# Redesigning a minibinder against a Synechococcus nucleotidyltransferase domain

The target was a nucleotidyltransferase domain-containing protein from Synechococcus: MSQDIAYKKSNKITPWAVTEAKIAQVLERLLLDGSSAKIIIFGSAVRGELQFANDLDLMVIEKNISNRYQEIIRLRKLLSDVLIPIDLVVTTEESFSERSLIPGTIEYQAALQGRVLYEAS

The starting design was a 69-residue minibinder: QLSYAEIFLKIFKPFLKESKKNKGNEKKIEKIKKKIRKKFRKIFREYGPNMTPEEFFVYFLVQDLIRAA

Predicted starting complex, target first:
């Protein structure tokens, strides 16, 4: 009996596939709360065809974060009904501006190859 | 079938215990994180397509928290 994991040999889109529709849902959920200053996706979903991406690398940039772990929990709850593999990174505008200039950081990767989904004006 | 208790007992609780034992030893903590990433990959290969929303939540939240530690 075939399983959903076996489907990638058939090029079939699985329920966990990263698609533009799912990315739009992620953005919609994150904006319900209005806390984000900038939202960037990066990694394999941006470099290759979305139908073959196994996860979505997601950076949420906020003006201030009082407790990083509680903010991760809060954002993950907002995304709880979007059923794709998301690697969530939460940072501040200050940290992002400093670290995006340093090669080897996740912020540098997001700045160099990322796709900006949202930026507060 | 994957469960909250299984993830908590097999992955997160042991991570917390080992991290406390190695407080201040960043190299050891990174080795622990690498071992845990292998366990998460195995769990996702086995259970990923059939996870409930609650399992998805716990699986990815725990991974985010460990990464941020």
């Amino acid at each position: 009996m075939s399983q959903d994991i076996a489907y990638k040999k058939s090029n079939k889109i699985t329920p966990w596939a990263v698609t533009e529709a799912k990315i739009a849902q992620v953005l919609e959920r994150l904006l319900l709360d209005g806390s984000s200053a900038k939202i960037i996706i990066f990694g394999s979903a941006v470099r290759g065809e979305l139908q073959f991406a196994n996860d979505l690398d997601l950076m949420v940039i906020e003006k201030n974060i009082s407790n990083r772990y509680q903010e991760i929990i809060r954002l993950r709850k907002l995304l709880s009904d979007v059923l794709i593999p998301i690697d969530l990174v939460v940072t501040t505008e200050e940290s992002f501006s400093e670290r995006s200039l340093i090669p080897g950081t996740i912020e540098y990767q997001a700045a160099l190859q990322g796709r900006v989904l949202y930026e507060a004006s | 079938q994957l469960s909250y208790a299984e993830i908590f007992l097999k992955i997160f609780k042991p991570f917390l215990k080992e991290s406390k034992k190695n407080k201040g030893n960043e190299k050891k903590i990174e080795k622990i994180k690498k071992k845990i990433r292998k366990k998460f990959r195995k769990i996702f290969r086995e259970y990923g397509p059939n996870m409930t929303p609650e399992e998805f939540f716990v699986y990815f939240l725990v991974q985010d928290l460990i990464r941020a530690a």

The target site ran from a helix carrying Arg68, Tyr69, Ile72, Ile73, Arg76 and Lys77 to a hydrophobic loop patch of Trp16, Leu83, Ile84 and Pro85, beside strands bearing Asp57, Asp87 and Leu88. The binder met it mainly through helix 3, helped by helix 2 and the connecting loop.

All structures and binding outcomes here were predicted by computation, not measured. Each round made substitutions in the baseline, meaning the best binder so far.

Round 1. Asn50 to Gln, Leu65 to Lys and Ala68 to Leu made predicted binding much weaker. Near the end of helix 3, Leu65 and Ala68 had rested against target Tyr69, while loop residue Asn50 only grazed target Trp16. Charge or bulk beside the tyrosine may have been unwelcome, but the variant could not be placed reliably on the target.

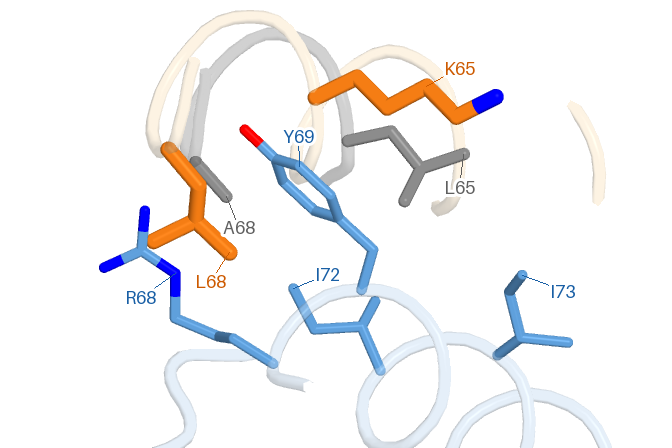
Binder Ala68 to Leu and Leu65 to Lys are overlaid on the earlier pose near target Arg68, Tyr69 and Ile72, with old side chains gray, new ones orange and target residues blue. Here and below, any dashes link polar atoms that lie close in one sampled model; the text goes by what most predictions agree on, which may be fewer bonds.

Round 2. Arg45 to Ser, Glu46 to Lys, Asp64 to Glu and Leu65 to Tyr gave a far poorer predicted binder. The first two positions, in helix 2, had no consistent target contact. Suspicion therefore fell on replacing Asp64, which had formed a salt bridge with target Arg76, or Leu65, beside target Tyr69.

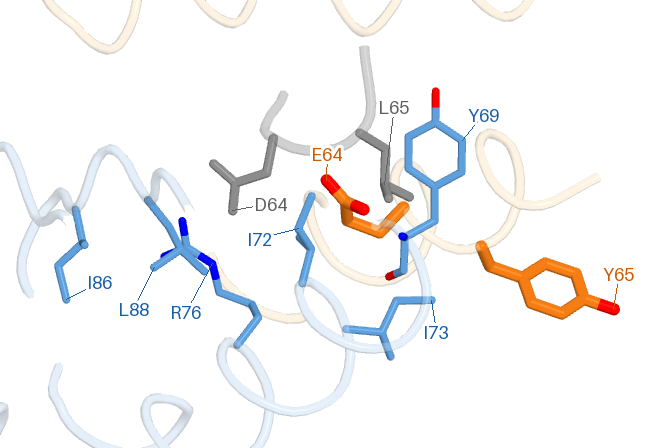
Binder Asp64 to Glu and Leu65 to Tyr are overlaid on the earlier pose near target Tyr69, Ile72 and Arg76.

Round 3. Leu61 to Trp was predicted to be highly damaging. Midway along helix 3, the leucine had nestled against target Ile73 and Arg76. No dependable pose emerged with tryptophan, whose double ring was probably too large to fit between the helices.

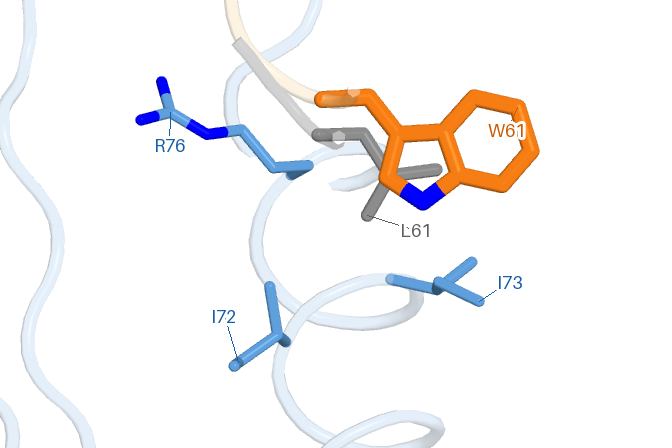
Binder Leu61 to Trp is shown with target Ile72, Ile73 and Arg76.

Round 4. With Asp64 to Glu alone, predicted binding was much weaker. The aspartate had touched target Ile72 while pairing with target Arg76. Glutamate keeps the charge but adds a methylene group, so the position seemed to depend on reach and fit.

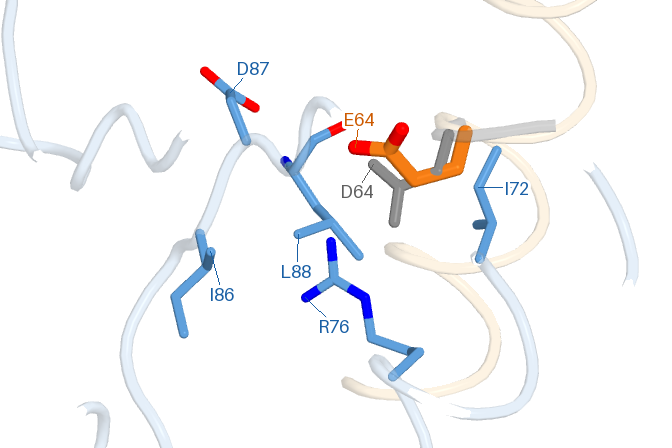
Binder Asp64 to Glu is overlaid on the earlier pose near target Ile72, Arg76 and Asp87.

Round 5. Glu26 to Arg, Phe57 to Glu and Ala69 to Val produced a poorer predicted binder. Of these, only Phe57 in helix 3 had made substantial contact, lying against target Arg76 and Lys77. An acid might look suited to those neighbors, but their long carbon stems also offer a packing surface, which a ring may have used better.

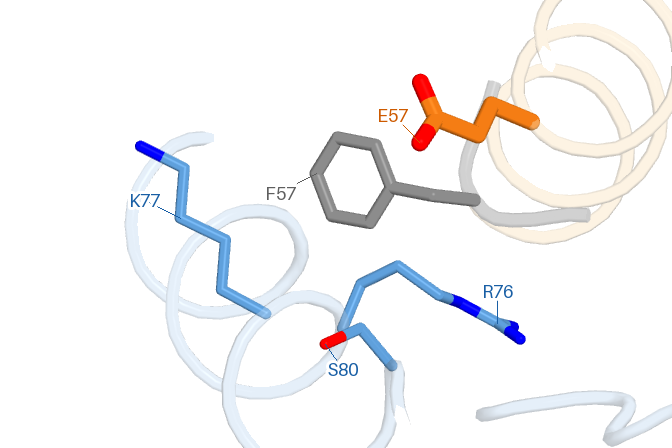
Binder Phe57 to Glu appears beside target Arg76, Lys77 and Ser80.

Round 6. Phe56 to Gln, Leu61 to Thr and Ala69 to Gly left predicted binding far weaker. Phe56, early in helix 3, had covered target Trp16, Leu83 and Ile84, and Leu61 had met the target helix. Smaller, more polar replacements plausibly eroded both hydrophobic contacts, though their effects could not be separated.

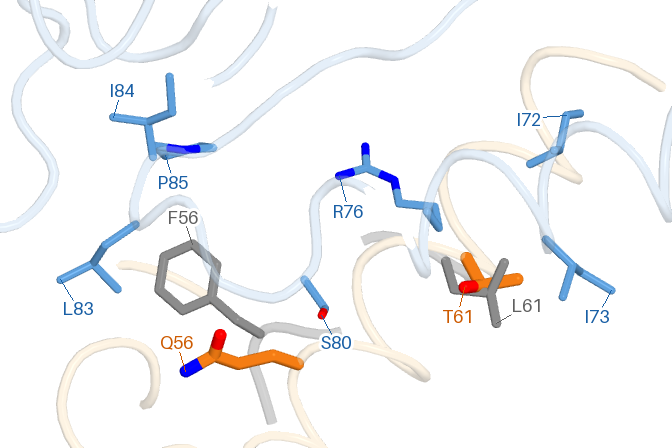
Binder Phe56 to Gln and Leu61 to Thr are shown with target Ile73, Arg76, Leu83 and Ile84.

Round 7. Phe56 to Lys was predicted to be damaging. The variant had no reliable pose. Lysine presumably brought a charge that prefers water to the oily patch the ring had covered.

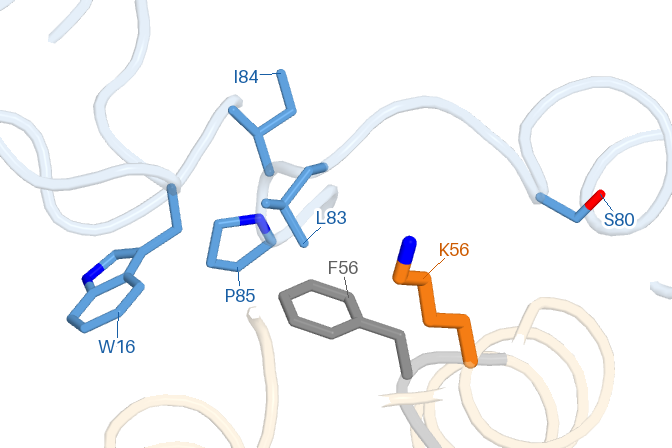
Binder Phe56 to Lys appears beside target Trp16, Leu83, Ile84 and Pro85.

Round 8. Met51 to Ile, Phe57 to Pro and Ala69 to Tyr yielded a much poorer predicted binder. Binder Met51 and Ala69 had been marginal at the interface. Proline was the likeliest cause, since it removed the ring lying on target Arg76 and Lys77 and could also have distorted helix 3.

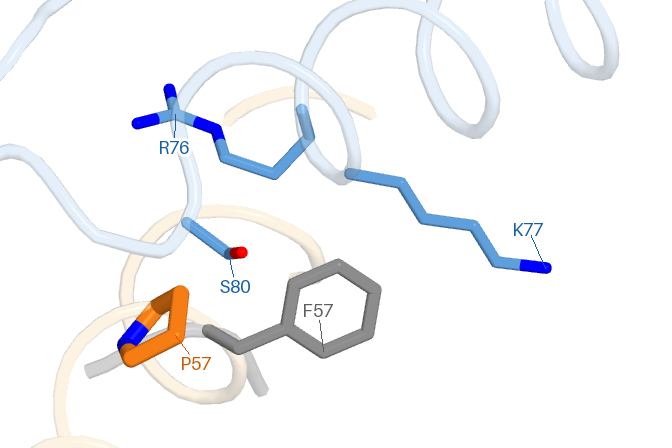
Binder Phe57 to Pro is shown with target Arg76, Lys77 and Ser80.

Round 9. After Arg45 to Thr, Phe60 to Asp, Leu61 to Phe and Asp64 to Gly, predicted binding was far weaker. Phe60 had spanned target Arg76 and Pro85, and binder Leu61 and Asp64 had touched the same arginine. Reworking that cluster and removing its salt-bridging aspartate probably undid the center of the interface.

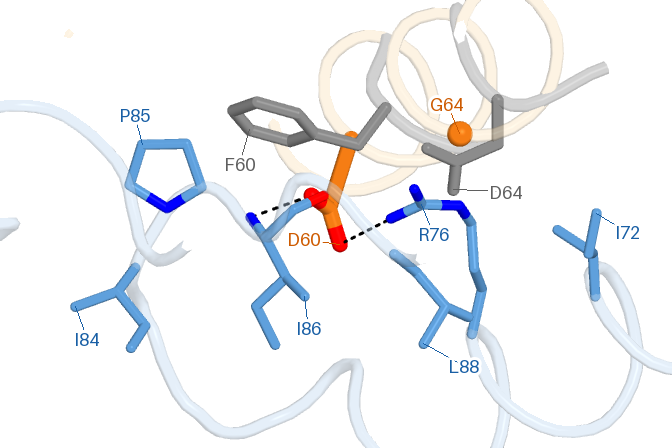
Binder Phe60 to Asp and Asp64 to Gly appear near target Ile72, Arg76 and Pro85.

Round 10. Phe56 to Asp made a far poorer predicted binder. Short and charged, aspartate likely could not replace the ring's packing against target Trp16, Leu83 and Ile84, and would have been costly to bury.

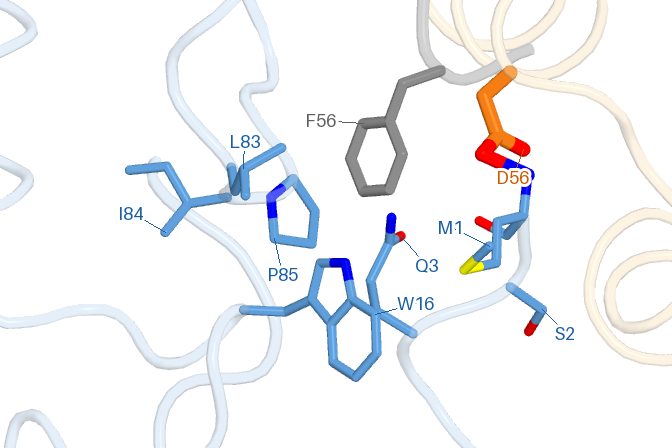
Binder Phe56 to Asp is shown with target Trp16, Leu83, Ile84 and Pro85.

Round 11. Phe56 to Glu was predicted to be severely damaging. A longer acid did not restore a credible pose on the hydrophobic patch. Charges of both signs had now fared badly here, lysine less so, perhaps because its longer carbon chain offered some nonpolar surface.

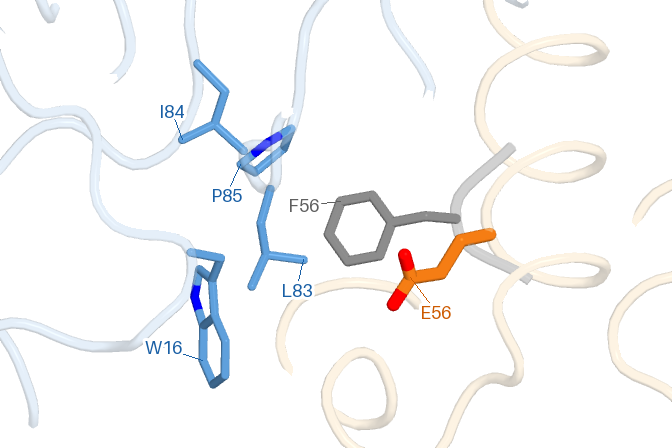
Binder Phe56 to Glu appears beside target Trp16, Leu83, Ile84 and Pro85.

Round 12. Phe44 to Leu, Phe60 to Met, Leu61 to Ala and Ala68 to Asp greatly weakened predicted binding. Phe44, in helix 2, had shared target Pro85 with binder Phe60. Thinner packing there, a gap beside target Ile73 or a new charge near target Tyr69 could each have contributed.

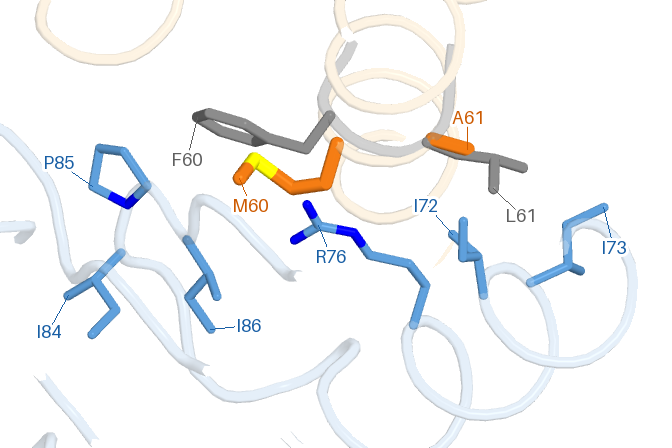
Binder Phe60 to Met and Leu61 to Ala are shown with target Ile73, Arg76 and Pro85.

Round 13. Phe57 to Lys, Phe60 to Asn, Leu61 to Tyr and Leu65 to Ser gave a much poorer predicted binder. Together they made the contact face of helix 3 more polar and put a positive charge where it would face target Arg76 and Lys77. Lost packing and repulsion were both plausible causes.

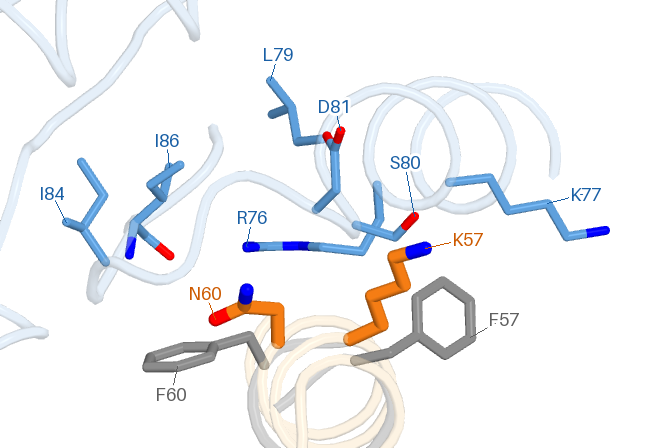
Binder Phe60 to Asn and Phe57 to Lys are overlaid on the earlier pose near target Arg76, Lys77 and Ile84.

Round 14. Met51 to Phe, Pro53 to Lys, Phe57 to Tyr and Phe60 to Leu made predicted binding stronger, and all four entered the baseline. Tyr57 kept a ring against target Arg76 and Lys77 and also reached target Ser80, while Leu60 preserved the packing with target Arg76 and Pro85. Phe51 only brushed target Trp16, and Lys53 lost the proline's contact with target Leu83. Elsewhere, binder Arg37 gained a salt bridge to target Asp87. Adjusting shape while retaining nonpolar surface may have helped, but no substitution was tested alone.

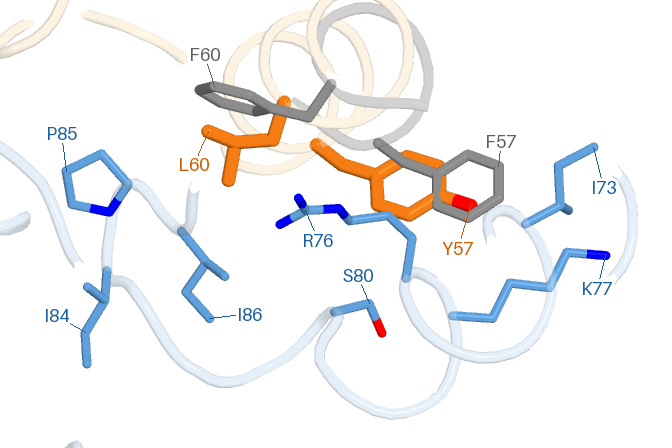
Binder Phe57 to Tyr and Phe60 to Leu appear near target Arg76, Lys77, Ser80 and Pro85.

Round 15. Leu16 to Arg, Phe44 to Tyr, Phe56 to Leu and Leu60 to Asn were predicted to be tolerated, with binding about unchanged, and the baseline stayed. Arg16, in helix 1, added a hydrogen bond to target Tyr69. Tyr44 and Leu56 kept their predecessors' contacts, as did Asn60, which also hydrogen-bonded to the backbone of target Ile84 and Ile86. Lost packing, from binder Tyr57 to target Lys77 and from binder Asp64 to target Ile72, may have offset the gains, as may the cost of burying polar groups.

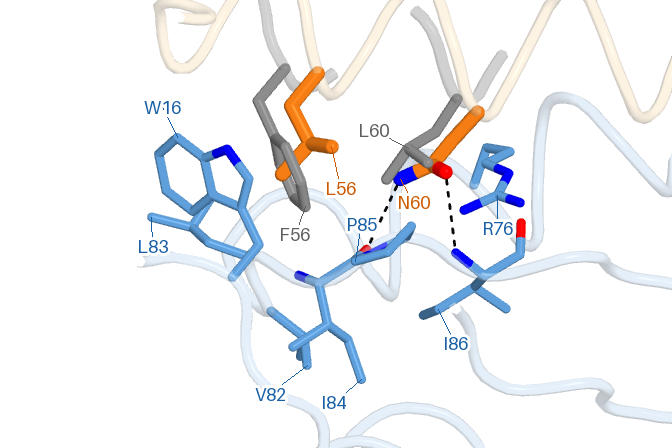
Binder Phe56 to Leu and Leu60 to Asn are shown with target Trp16, Arg76, Ile84 and Ile86.

Round 16. With Phe44 to Val, Asp64 to Tyr and Leu65 to Gln, predicted binding became much weaker. In the baseline, Asp64 paired with target Arg76 and hydrogen-bonded to the backbone of target Leu88, an arrangement tyrosine was unlikely to reproduce. The other substitutions may have cost packing around target Trp16 and Pro85, and around target Tyr69 and Ile72.

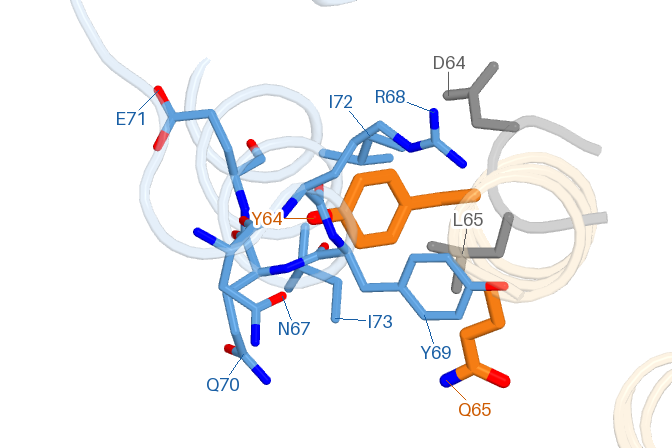
Binder Asp64 to Tyr and Leu65 to Gln are overlaid on the earlier pose near target Arg68, Tyr69 and Ile72.

Round 17. Phe40 to Met, Gly48 to Ala and Pro49 to Phe were predicted to be advantageous and were carried forward. In the binder's loop, Phe49 covered target Thr14 and Pro15, where proline had reached only the threonine. Ala48 merely skimmed target Trp16, without glycine's backbone hydrogen bond, and position 40 still had no lasting target contact. Binder Lys53 and Tyr57 picked up target Leu83, the tyrosine leaving target Lys77, and binder Arg67 formed a salt bridge with target Asp57. The benefit may have come from the added ring, this wider resettling, or both.

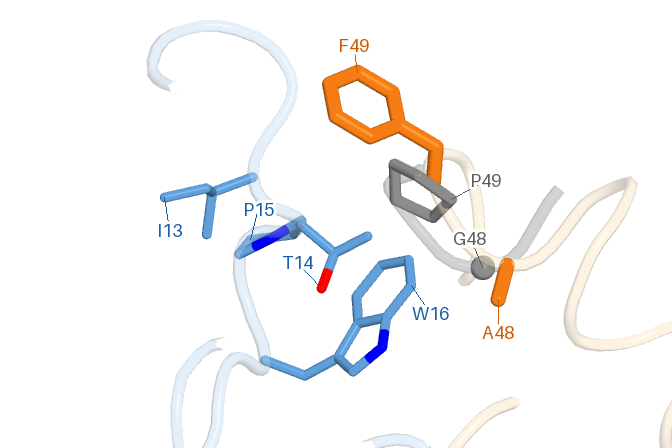
Binder Pro49 to Phe and Gly48 to Ala appear beside target Thr14, Pro15 and Trp16.

Round 18. Phe44 to Tyr, Ala48 to Gly and Phe56 to Leu produced a far poorer predicted binder. Both phenylalanines had leaned on target Trp16 and Pro85, and the variant lacked a trustworthy pose. Yet Tyr44, Gly48 and Leu56 had all been present in round 15. The contacts did not explain the difference, which suggested a dependence on the surrounding sequence.

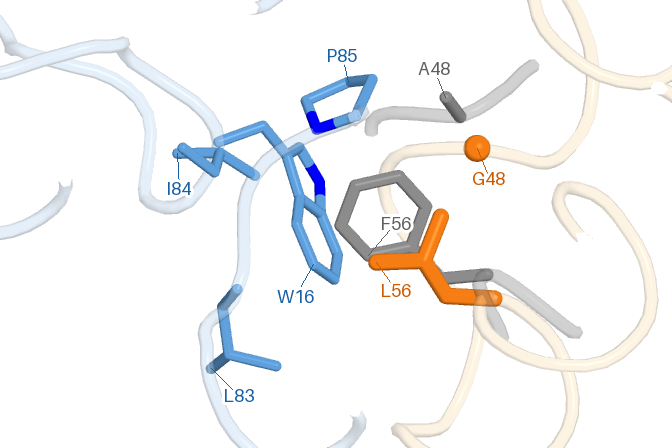
Binder Phe56 to Leu and Ala48 to Gly are shown with target Trp16, Leu83, Ile84 and Pro85.

Round 19. Phe56 to Met gave a better predicted binder, which became the baseline. Methionine retained the ring's contacts with target Trp16, Leu83, Ile84 and Pro85, and binder Leu60 now also reached target Leu83 and Ile84. A flexible, unbranched hydrophobic chain may have filled the patch while letting its neighbor settle closer.

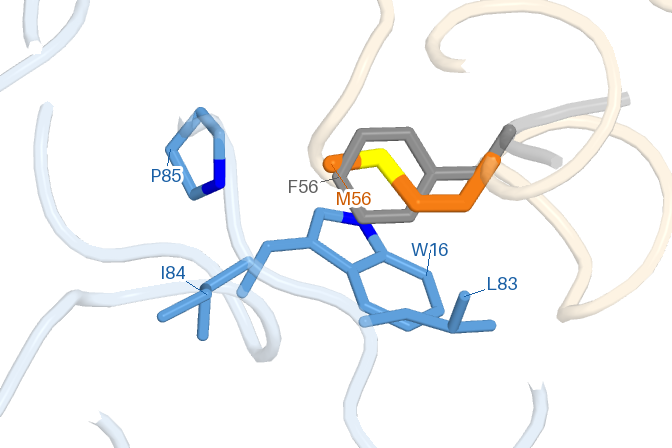
Binder Phe56 to Met appears beside target Trp16, Leu83, Ile84 and Pro85.

The best design combined rounds 14, 17 and 19, and its predicted binding was far stronger than at the start: QLSYAEIFLKIFKPFLKESKKNKGNEKKIEKIKKKIRKKMRKIFREYAFNFTKEEMYVYLLVQDLIRAA

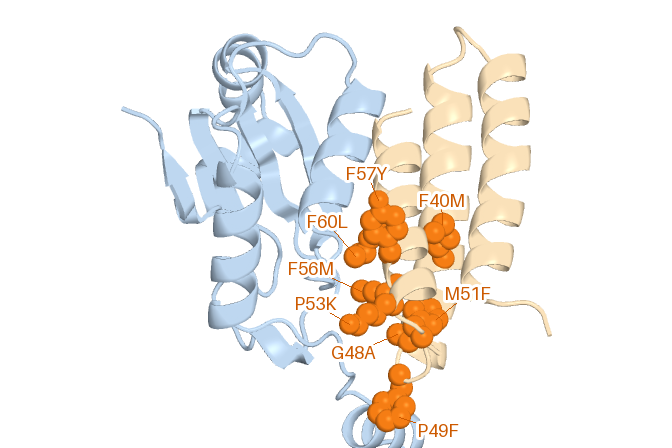
The final complex shows the target in pale blue and the binder in pale orange, with side chains that differ from the start as orange spheres.

In this confidently modelled interface, the predictions favored a largely hydrophobic helix face around target Arg76. That meant a ring at binder position 57, leucines at 60 and 61, and a short aspartate at 64 for the salt bridge. Binder Leu65 and the small Ala68 met target Tyr69, while binder Arg37 and Arg67 paired with target Asp87 and Asp57, respectively.

Over the target's loop patch, the predictions preferred methionine at binder position 56, accompanied by rings at 44, 49 and 51, whose individual value was not isolated. Binder Ala48 supplied a backbone hydrogen bond to target Trp16 in the final model. The clearest things to avoid in the binder were charge at 56, tryptophan at 61 and glutamate at 64. Combined substitutions also argued, less directly, against charge or proline at 57 and polar side chains at 65.